Substitutions in an antibody Fv against a BolA family regulator

The target is a BolA family transcriptional regulator from a Planctomycetota bacterium.

Target sequence: MENQDIAKIITDAISGASCEVTDLTGTADHWGVKVVWSGFAELPLIQQHKKVMEAVRPYMTDGTNEIHAVQISTFSEND

Starting Fv, with heavy and light chains each numbered sequentially: VH: QVQLQQSGPGLVKPSQTLSLTCTVAGGSVGEVNYEESWIRQPAGKGLEWIGRIRRGRRKYYNPSLKSRVTISVDTSKNQFSLRLSSVTAEDTAVYYCAREGLQDFGELIYEQVWGKGTTVTVSS VL: AIRMTQSPSSLSASVGDRVTITCQASQDIDDSLNWYQQKPGKAPKLLIYVASRPQTGVPSRFSGSGFGTDFTFTISSLQPEDIATYYCQQVYSNPYTFGQGTKLEIK

The predicted pose of the binder on its target:
């Protein structure tokens, strides 16, 4: 998988979100994802992270195993 | 790990403003995946959530207290604070600060830490 | 605000007993529920979050379950050190609200 594949998975699952993706280890299986979505302002912190995790879960160990780990950061607005 | 150090007066007169401060050690106030909050508990009674602040910016207050409460952050001192105006005897309680956050790396890792509490008595 | 109703308000049990405490929300809160233990003179300690996940370092005898409006907290085999007051808290929507607490005593 590539950076843009990860970003598309997330932005397809969370309409109106933007996503910035970083390969944390250079191995294309440990990803940093920064997700900006105005709807996060209405969600508790745990539910923000769960929403992103649910989008990638089909590709993790219990799914295709293409993604081994994600480090999630959630923002309700751009800095 | 992260620790919270509470400070502020234990005795406040009616109609005055209660002001409490919580210093974060081993972490940074206003971090991206963290929130700071205040909770209180009258003696022998249950817990009441006062409010929370995210990234030193977005604030949420209990409607029962909203007109009297302010939560703020001072990043230069690594502190967050509670102000409660126009206090009465009904505001006598133990006040707790708390911090929670998430780290994701394979699975969600949830962190939550509480201060030890400050006993505040509102009395003449 | 979402009301959280705990049952029972107090209970006494013997070491080794299975203890069950329930919490009911006035509306659907999905799994956005925490369970806390509070000993006298101390701050609450988080035991369970998202209804069923134990916090790091929490003994395996503590568990939680539920989704929606009905939640259960269980101590599978009561120990002497478990004497405390237990609280549920919804973290689904502001303002976050606690149950009234359950005082647990050892016979």
């Amino acid at each position: 998988m590539e950076n843009q594949d990860i970003a598309k998975i997330i932005t397809d699952a969370i309409s109106g979100a933007s996503c910035e993706v970083t390969d944390l280890t250079g191995t294309a299986d440990h990803w940093g994802v920064k997700v900006v979505w105005s709807g996060f302002a209405e969600l508790p912190l745990i539910q923000q992270h769960k929403k992103v995790m649910e989008a990638v879960r089909p590709y993790m160990t219990d799914g295709t195993n293409e993604i081994h780990a994600v480090q999630i950061s959630t923002f309700s607005e751009n800095d | 790990q992260v620790q919270l150090q509470q400070s502020g007066p234990g005795l406040v007169k009616p109609s005055q403003t209660l002001s409490l401060t919580c210093t974060v050690a081993g972490g940074s106030v206003g971090e991206v995946n963290y929130e700071e909050s205040w909770i209180r508990q009258p003696a022998g009674k249950g817990l009441e959530w006062i409010g929370r602040i995210r990234r030193g910016r977005r604030k949420y207050y209990n409607p029962s207290l909203k007109s009297r409460v302010t939560i703020s952050v001072d990043t230069s001192k690594n502190q967050f604070s509670l102000r409660l105006s126009s206090v009465t005897a009904e505001d006598t309680a133990v006040y707790y600060c708390a911090r929670e956050g998430l780290q994701d790396f394979g699975e969600l890792i949830y962190e939550q830490v509480w201060g030890k509490g400050t006993t505040v008595t509102v009395s003449s | 605000a979402i009301r959280m109703t705990q049952s029972p308000s107090s209970l006494s049990a013997s070491v080794g007993d299975r203890v069950t405490i329930t919490c009911q929300a006035s509306q659907d809160i999905d799994d956005s529920l925490n369970w806390y233990q509070q000993k006298p003179g101390k701050a609450p300690k988080l035991l369970i979050y998202v209804a069923s996940r134990p916090q790091t370092g929490v003994p395996s005898r503590f568990s939680g379950s539920g989704f929606g409006t009905d939640f259960t907290f269980t101590i599978s085999s009561l120990q002497p050190e478990d004497i405390a007051t237990y609280y549920c808290q919804q973290v689904y929507s502001n303002p976050y609200t606690f149950g009234q607490g359950t005082k647990l005593e050892i016979k």

All structures and outcomes here are computational predictions, and none is measured in an experiment.

1. Problem: What does Tyr110Leu in heavy CDR-H3 do to the starting design? Solution: Predicted affinity is essentially unchanged. The tyrosine only grazes target Ile46 and the leucine makes no lasting contact, so there seems little to lose. The starting design stays.

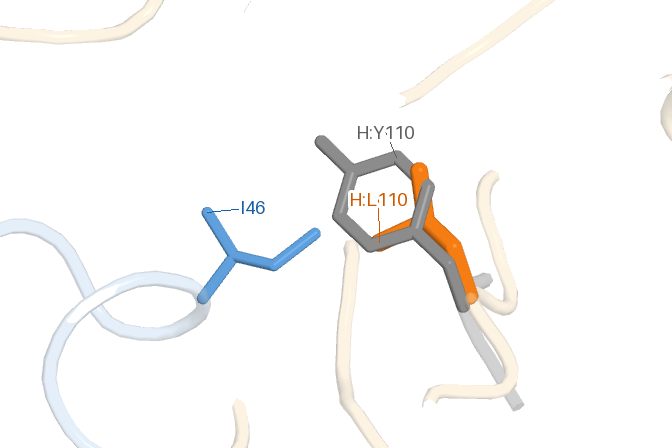
Heavy Tyr110Leu near target Ile46, with the old side chain gray, the new one orange and target residues blue. These views use one predicted model apiece and draw its polar contacts as dashes; the text goes by what most predictions agree on, which may be fewer bonds.

2. Problem: How does heavy Arg57Gly, in CDR-H2, fare? Solution: It is predicted to weaken binding and is dropped. Glycine cannot keep the arginine's salt bridge with target Asp79, a likely cause. Light Asp31 also loses its hydrogen bond to target Gln47, though light Tyr96 gains contact with target Pro44.

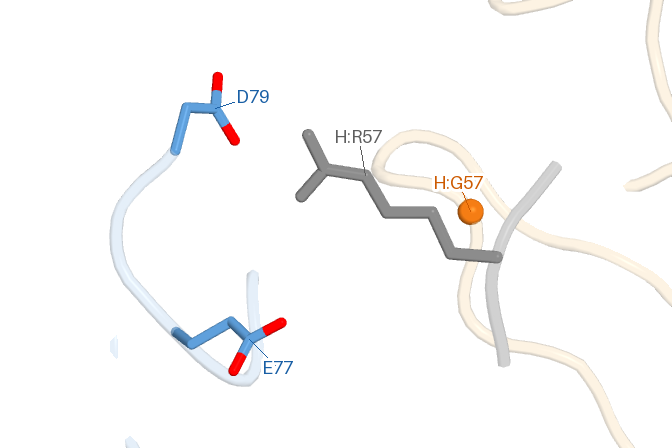
Heavy Arg57Gly with target Glu77 and Asp79.

3. Problem: What follows from heavy Tyr60Trp in CDR-H2? Solution: The variant performs about equally in silico and is not adopted. The hydrogen bond to the backbone of target Ala41 disappears, and light Arg53 approaches the like-charged target Arg57. Neither change carries an evident cost.

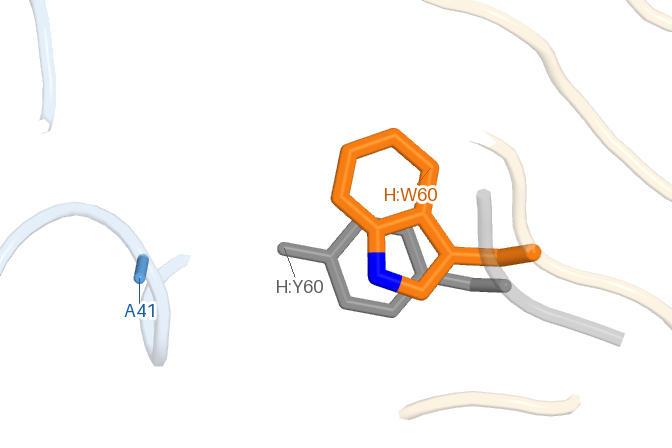
Heavy Tyr60Trp with target Ala41.

4. Problem: What is the effect of heavy Ile109Thr in CDR-H3? Solution: Predicted affinity holds level, and the starting design remains. Neither side chain steadily touches the target, which probably explains why a more polar residue is tolerated.

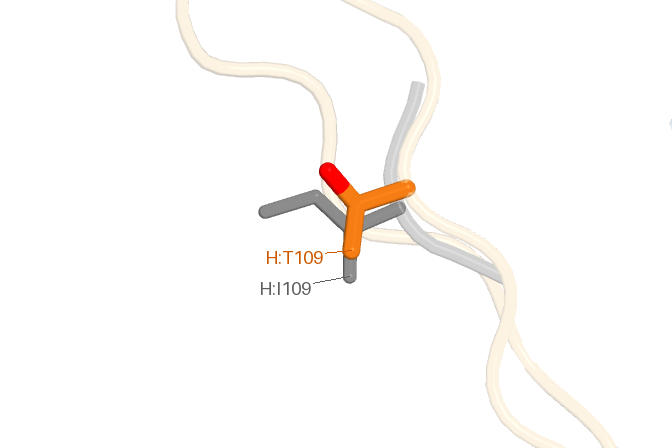
Heavy Ile109Thr, with no target residue close enough to draw.

5. Problem: What happens with heavy Gly106Lys in CDR-H3? Solution: Predicted affinity increases, making this the best design so far. Glycine brushes target Met60, Ala69 and Val70, while lysine brushes Met60, His68 and Ala69. Such faint contacts do not explain the gain.

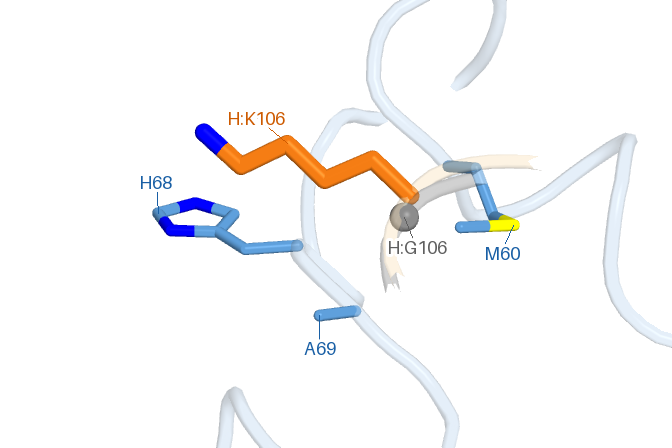
Heavy Gly106Lys with target Met60, His68 and Ala69.

6. Problem: How do heavy Asp104Tyr and Lys106Gly combine with Tyr49Arg in the light framework? Solution: The variant underperforms in silico, so Lys106 stays. Asp104 hydrogen-bonds to target His49 and rests against His49 and Ile72, whereas tyrosine merely skims target residues 70 to 72. Gly106 and light Arg49 make no lasting contact, the latter giving up target Ile46. Heavy Phe105 also loses target Ala69 and Val70, and heavy Leu108 loses target Lys50. No single substitution can be blamed.

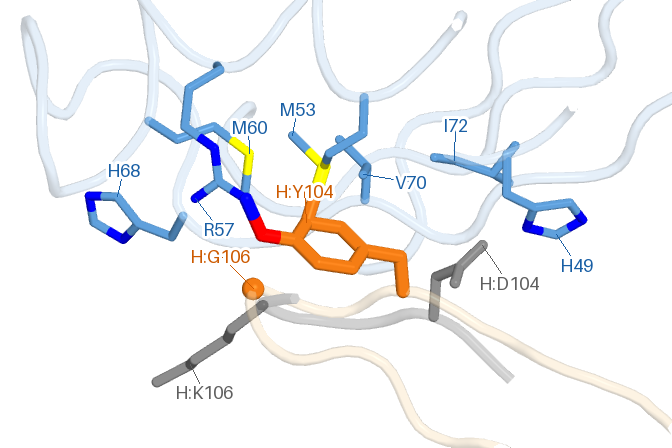
Heavy Asp104Tyr and Lys106Gly with target residues including His49, Met60, Val70 and Ile72.

7. Problem: What comes of heavy Glu35Phe in CDR-H1? Solution: Predicted affinity decreases sharply, and Glu35 is kept. Both residues lie against target Leu45, but heavy Asn33 loses its hydrogen bond to target His49. The ring may disturb its neighbours, and a new bond from heavy Arg58 to target Ser76 does not appear to compensate.

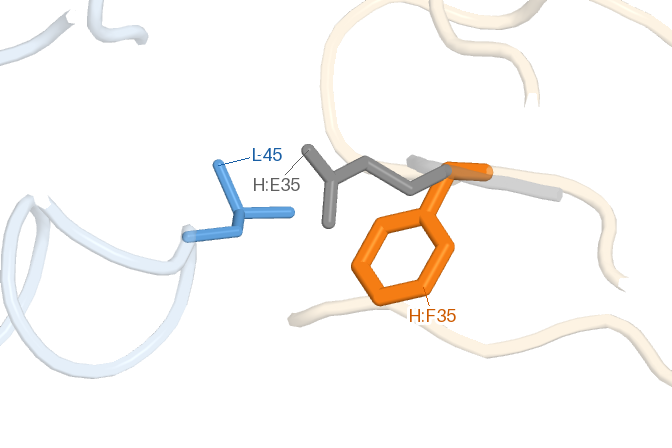
Heavy Glu35Phe with target Leu45.

8. Problem: How does heavy Phe105Gly, in CDR-H3, compare with the best design so far? Solution: It is a better predicted binder and is carried forward. The ring's contacts with target His30 and Ala69 vanish, but the backbone hydrogen bond to target Val70 survives. Perhaps glycine lets the loop settle more easily against this strand; the contacts alone do not show why.

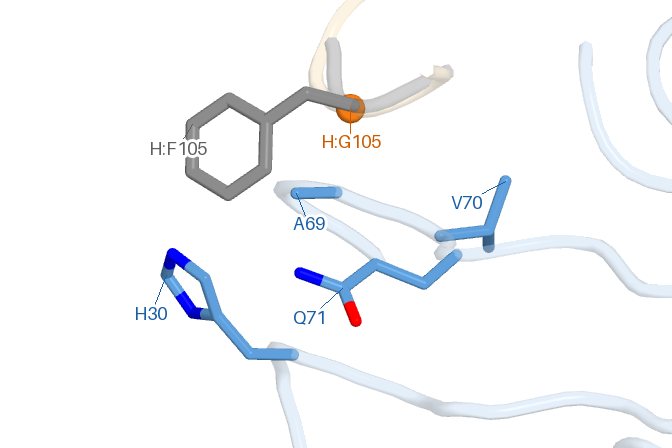
Heavy Phe105Gly with target His30, Ala69, Val70 and Gln71.

9. Problem: What does heavy Leu108Val do in CDR-H3? Solution: It is predicted to weaken binding, so Leu108 remains. Leucine covers His49, Lys50 and Met53 on the target helix, while the shorter valine misses Lys50. Reach seems to matter, even though heavy Asp104 gains a hydrogen bond to the backbone of target Ile72.

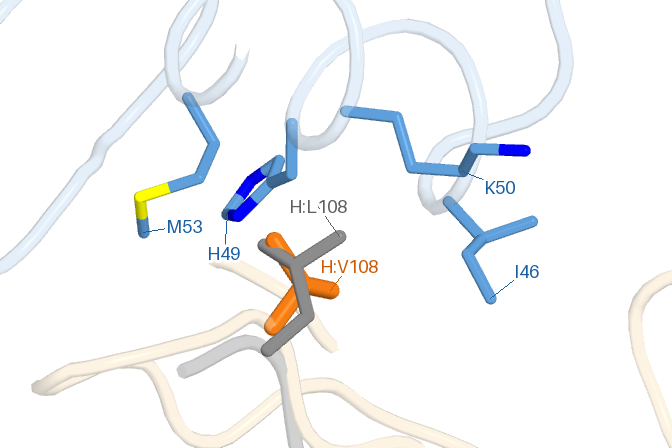
Heavy Leu108Val with target Ile46, His49, Lys50 and Met53.

10. Problem: How does heavy Leu102His fare in CDR-H3? Solution: It is a far poorer predicted binder and is discarded. Histidine keeps leucine's contacts with target Leu45, Ile46 and His49, and even adds a hydrogen bond to the Ile46 backbone. Burying a polar ring against this largely hydrophobic patch probably costs more than that bond returns.

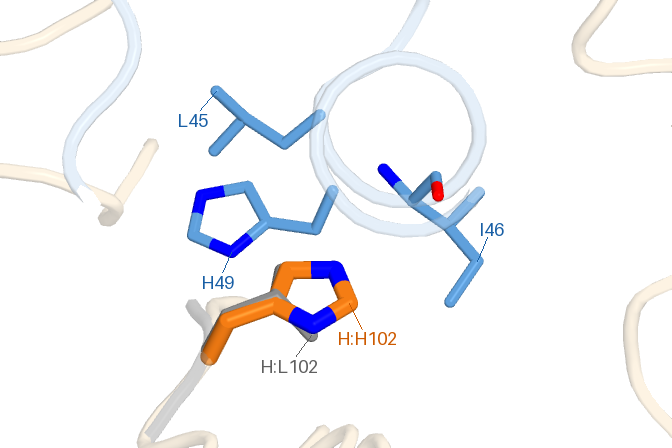
Heavy Leu102His with target Leu45, Ile46 and His49.

11. Problem: What is the result of heavy Arg54Gly in CDR-H2? Solution: Predicted affinity decreases, and Arg54 stays. Arginine hydrogen-bonds to the backbone of target Phe40 and Leu43 and leans on Leu45, all of which glycine forfeits. Heavy Arg55 also loses its salt bridge with target Asp79, and heavy Tyr60 its bond to target Ala41, suggesting that Arg54 steadies the loop.

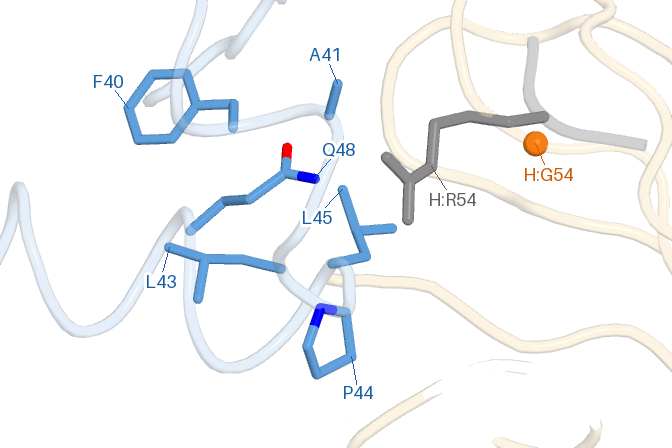
Heavy Arg54Gly with target residues including Phe40, Leu43 and Leu45.

12. Problem: What happens with heavy Glu35Tyr? Solution: The variant underperforms badly in silico and is set aside. Contact with target Leu45 persists but, as with phenylalanine, heavy Asn33 loses its bond to target His49. Heavy Arg54 trades the backbone of target Phe40 and Leu43 for that of Thr74, and heavy Arg58 pairs with target Glu77. Both aromatic rings seem to crowd this site.

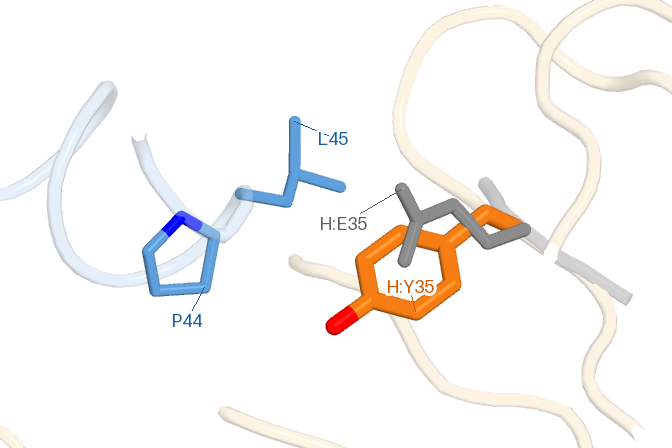
Heavy Glu35Tyr with target Pro44 and Leu45.

13. Problem: What do heavy Asn33Phe (CDR-H1), heavy Leu108Val and light Val50Leu (CDR-L2) do together? Solution: They give a poorer predicted binder, and none is kept. Phe33 rests on target Ser73 but lacks asparagine's hydrogen bonds to His49 and the Ile72 backbone. Val108 again misses target Lys50, which light Leu50 now reaches alongside Ile46. Heavy Arg54 also loses target Phe40 and Leu45. Leu108Val is unfavorable alone, so the other substitutions' shares are unknown.

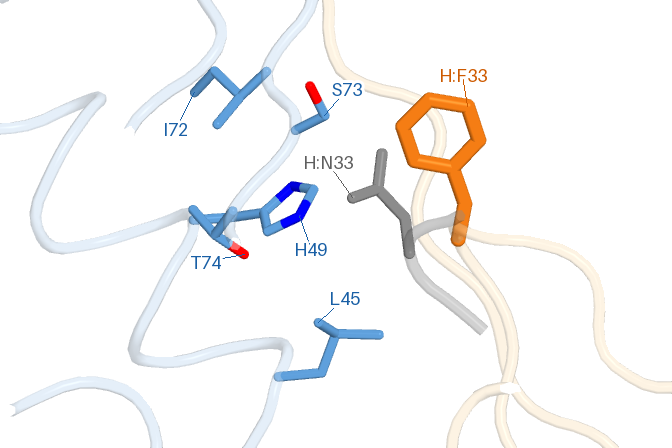
Heavy Asn33Phe with target residues including His49, Ile72 and Ser73.

14. Problem: How does heavy Arg54Val compare? Solution: It is predicted to weaken binding and is not retained. Like glycine, valine loses target Phe40, Leu43 and Leu45, although heavy Asn33 picks up target Ser73. The position appears to need a long side chain that donates hydrogen bonds.

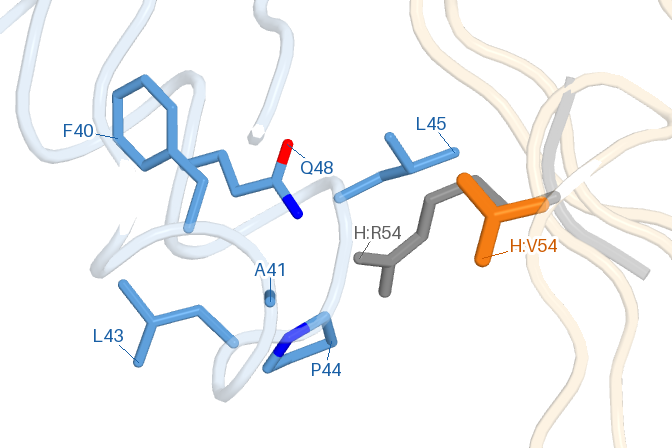
Heavy Arg54Val with target residues including Phe40, Leu43 and Leu45.

15. Problem: What follows from heavy Asp104Val in CDR-H3? Solution: Predicted affinity decreases steeply, so Asp104 remains. Valine touches target Gln71 but gives up the hydrogen bond to His49 and the packing against His49 and Ile72. Tyrosine also lost these in variant 6, consistent with a need for a compact hydrogen-bonding partner.

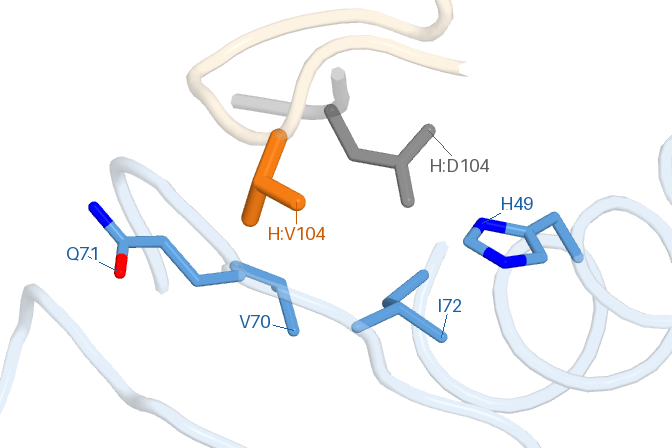
Heavy Asp104Val with target His49, Val70, Gln71 and Ile72.

16. Problem: What do heavy Tyr60His, heavy Tyr110Leu and light Val91Asp (CDR-L3) do together? Solution: The variant outperforms in silico and becomes the best design so far. His60 preserves the bond to the backbone of target Ala41, and Leu110 just grazes target Ile46. Where light Val91 skimmed target Pro44, Asp91 presses on Ile46 and hydrogen-bonds through its backbone to Gln47. Heavy Arg52 gains target Pro44, heavy Arg54 switches its bonds from target Phe40 and Leu43 to Gln48, and light Val50 leaves Ile46. Tyr110Leu was neutral earlier, but no variant isolates the source of this gain.

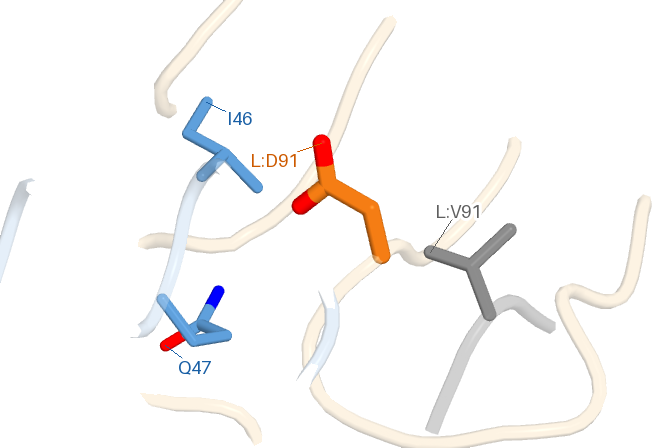
Light Val91Asp with target Ile46 and Gln47.

17. Problem: What is the effect of heavy Asn33Val? Solution: It is a much poorer predicted binder and is dropped. Asparagine hydrogen-bonds to target His49 and the Ile72 backbone while touching Ser73; valine only brushes Leu45 and Ile72. Heavy Arg52 also loses target Pro44. The amide's bonds, absent with phenylalanine too, are probably what this position supplies.

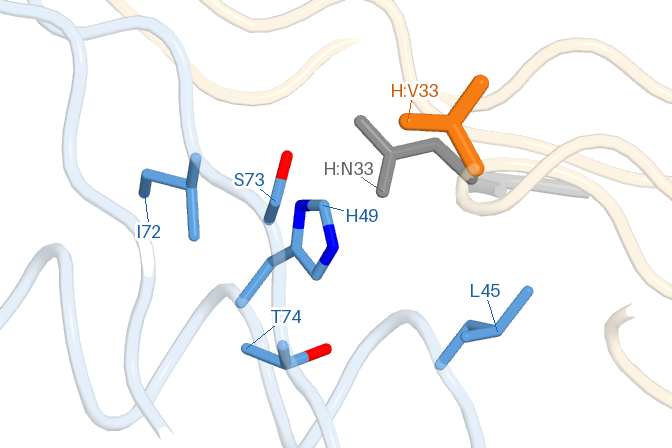
Heavy Asn33Val with target residues including Leu45, His49, Ile72 and Ser73.

The best design overall is variant 16, carrying heavy Tyr60His, Phe105Gly, Gly106Lys and Tyr110Leu with light Val91Asp. It is a far better predicted binder than the start, and its interface is modelled with confidence.

Final sequence: VH: QVQLQQSGPGLVKPSQTLSLTCTVAGGSVGEVNYEESWIRQPAGKGLEWIGRIRRGRRKHYNPSLKSRVTISVDTSKNQFSLRLSSVTAEDTAVYYCAREGLQDGKELILEQVWGKGTTVTVSS VL: AIRMTQSPSSLSASVGDRVTITCQASQDIDDSLNWYQQKPGKAPKLLIYVASRPQTGVPSRFSGSGFGTDFTFTISSLQPEDIATYYCQQDYSNPYTFGQGTKLEIK

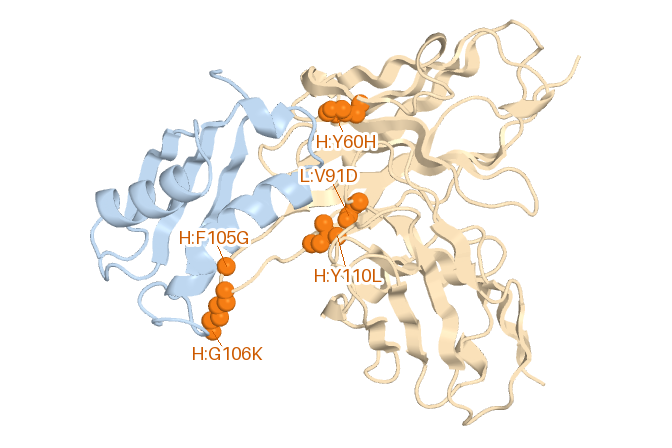
The whole final complex, with the target pale blue, the binder pale orange and side chains that differ from the start as orange spheres.

What does this target want from a binder? The predictions favor compact hydrogen-bonding side chains, heavy Asn33 and Asp104, at target His49 and Ile72. They favor leucines at heavy 102 and 108 along the helix from target Leu45 to Met53, and glutamate at heavy 35 beside Leu45. Heavy Arg54 supplies long-reaching hydrogen bonds, and heavy Arg57 offers positive charge to target Asp79. Glycine at heavy 105, bonded by its backbone to target Val70, is preferred to phenylalanine, and lysine at heavy 106 to glycine. On the light chain, Asp30, Asp31, Ser32 and Asp91 meet target Gln47 or Lys50 in the final model, though none is tested alone.

The predictions disfavor aromatic rings at heavy 35, histidine at 102, valine at 33, 104 or 108, and short replacements for the arginines at 54 and 57. Heavy 60, 109 and 110 tolerate the substitutions tried.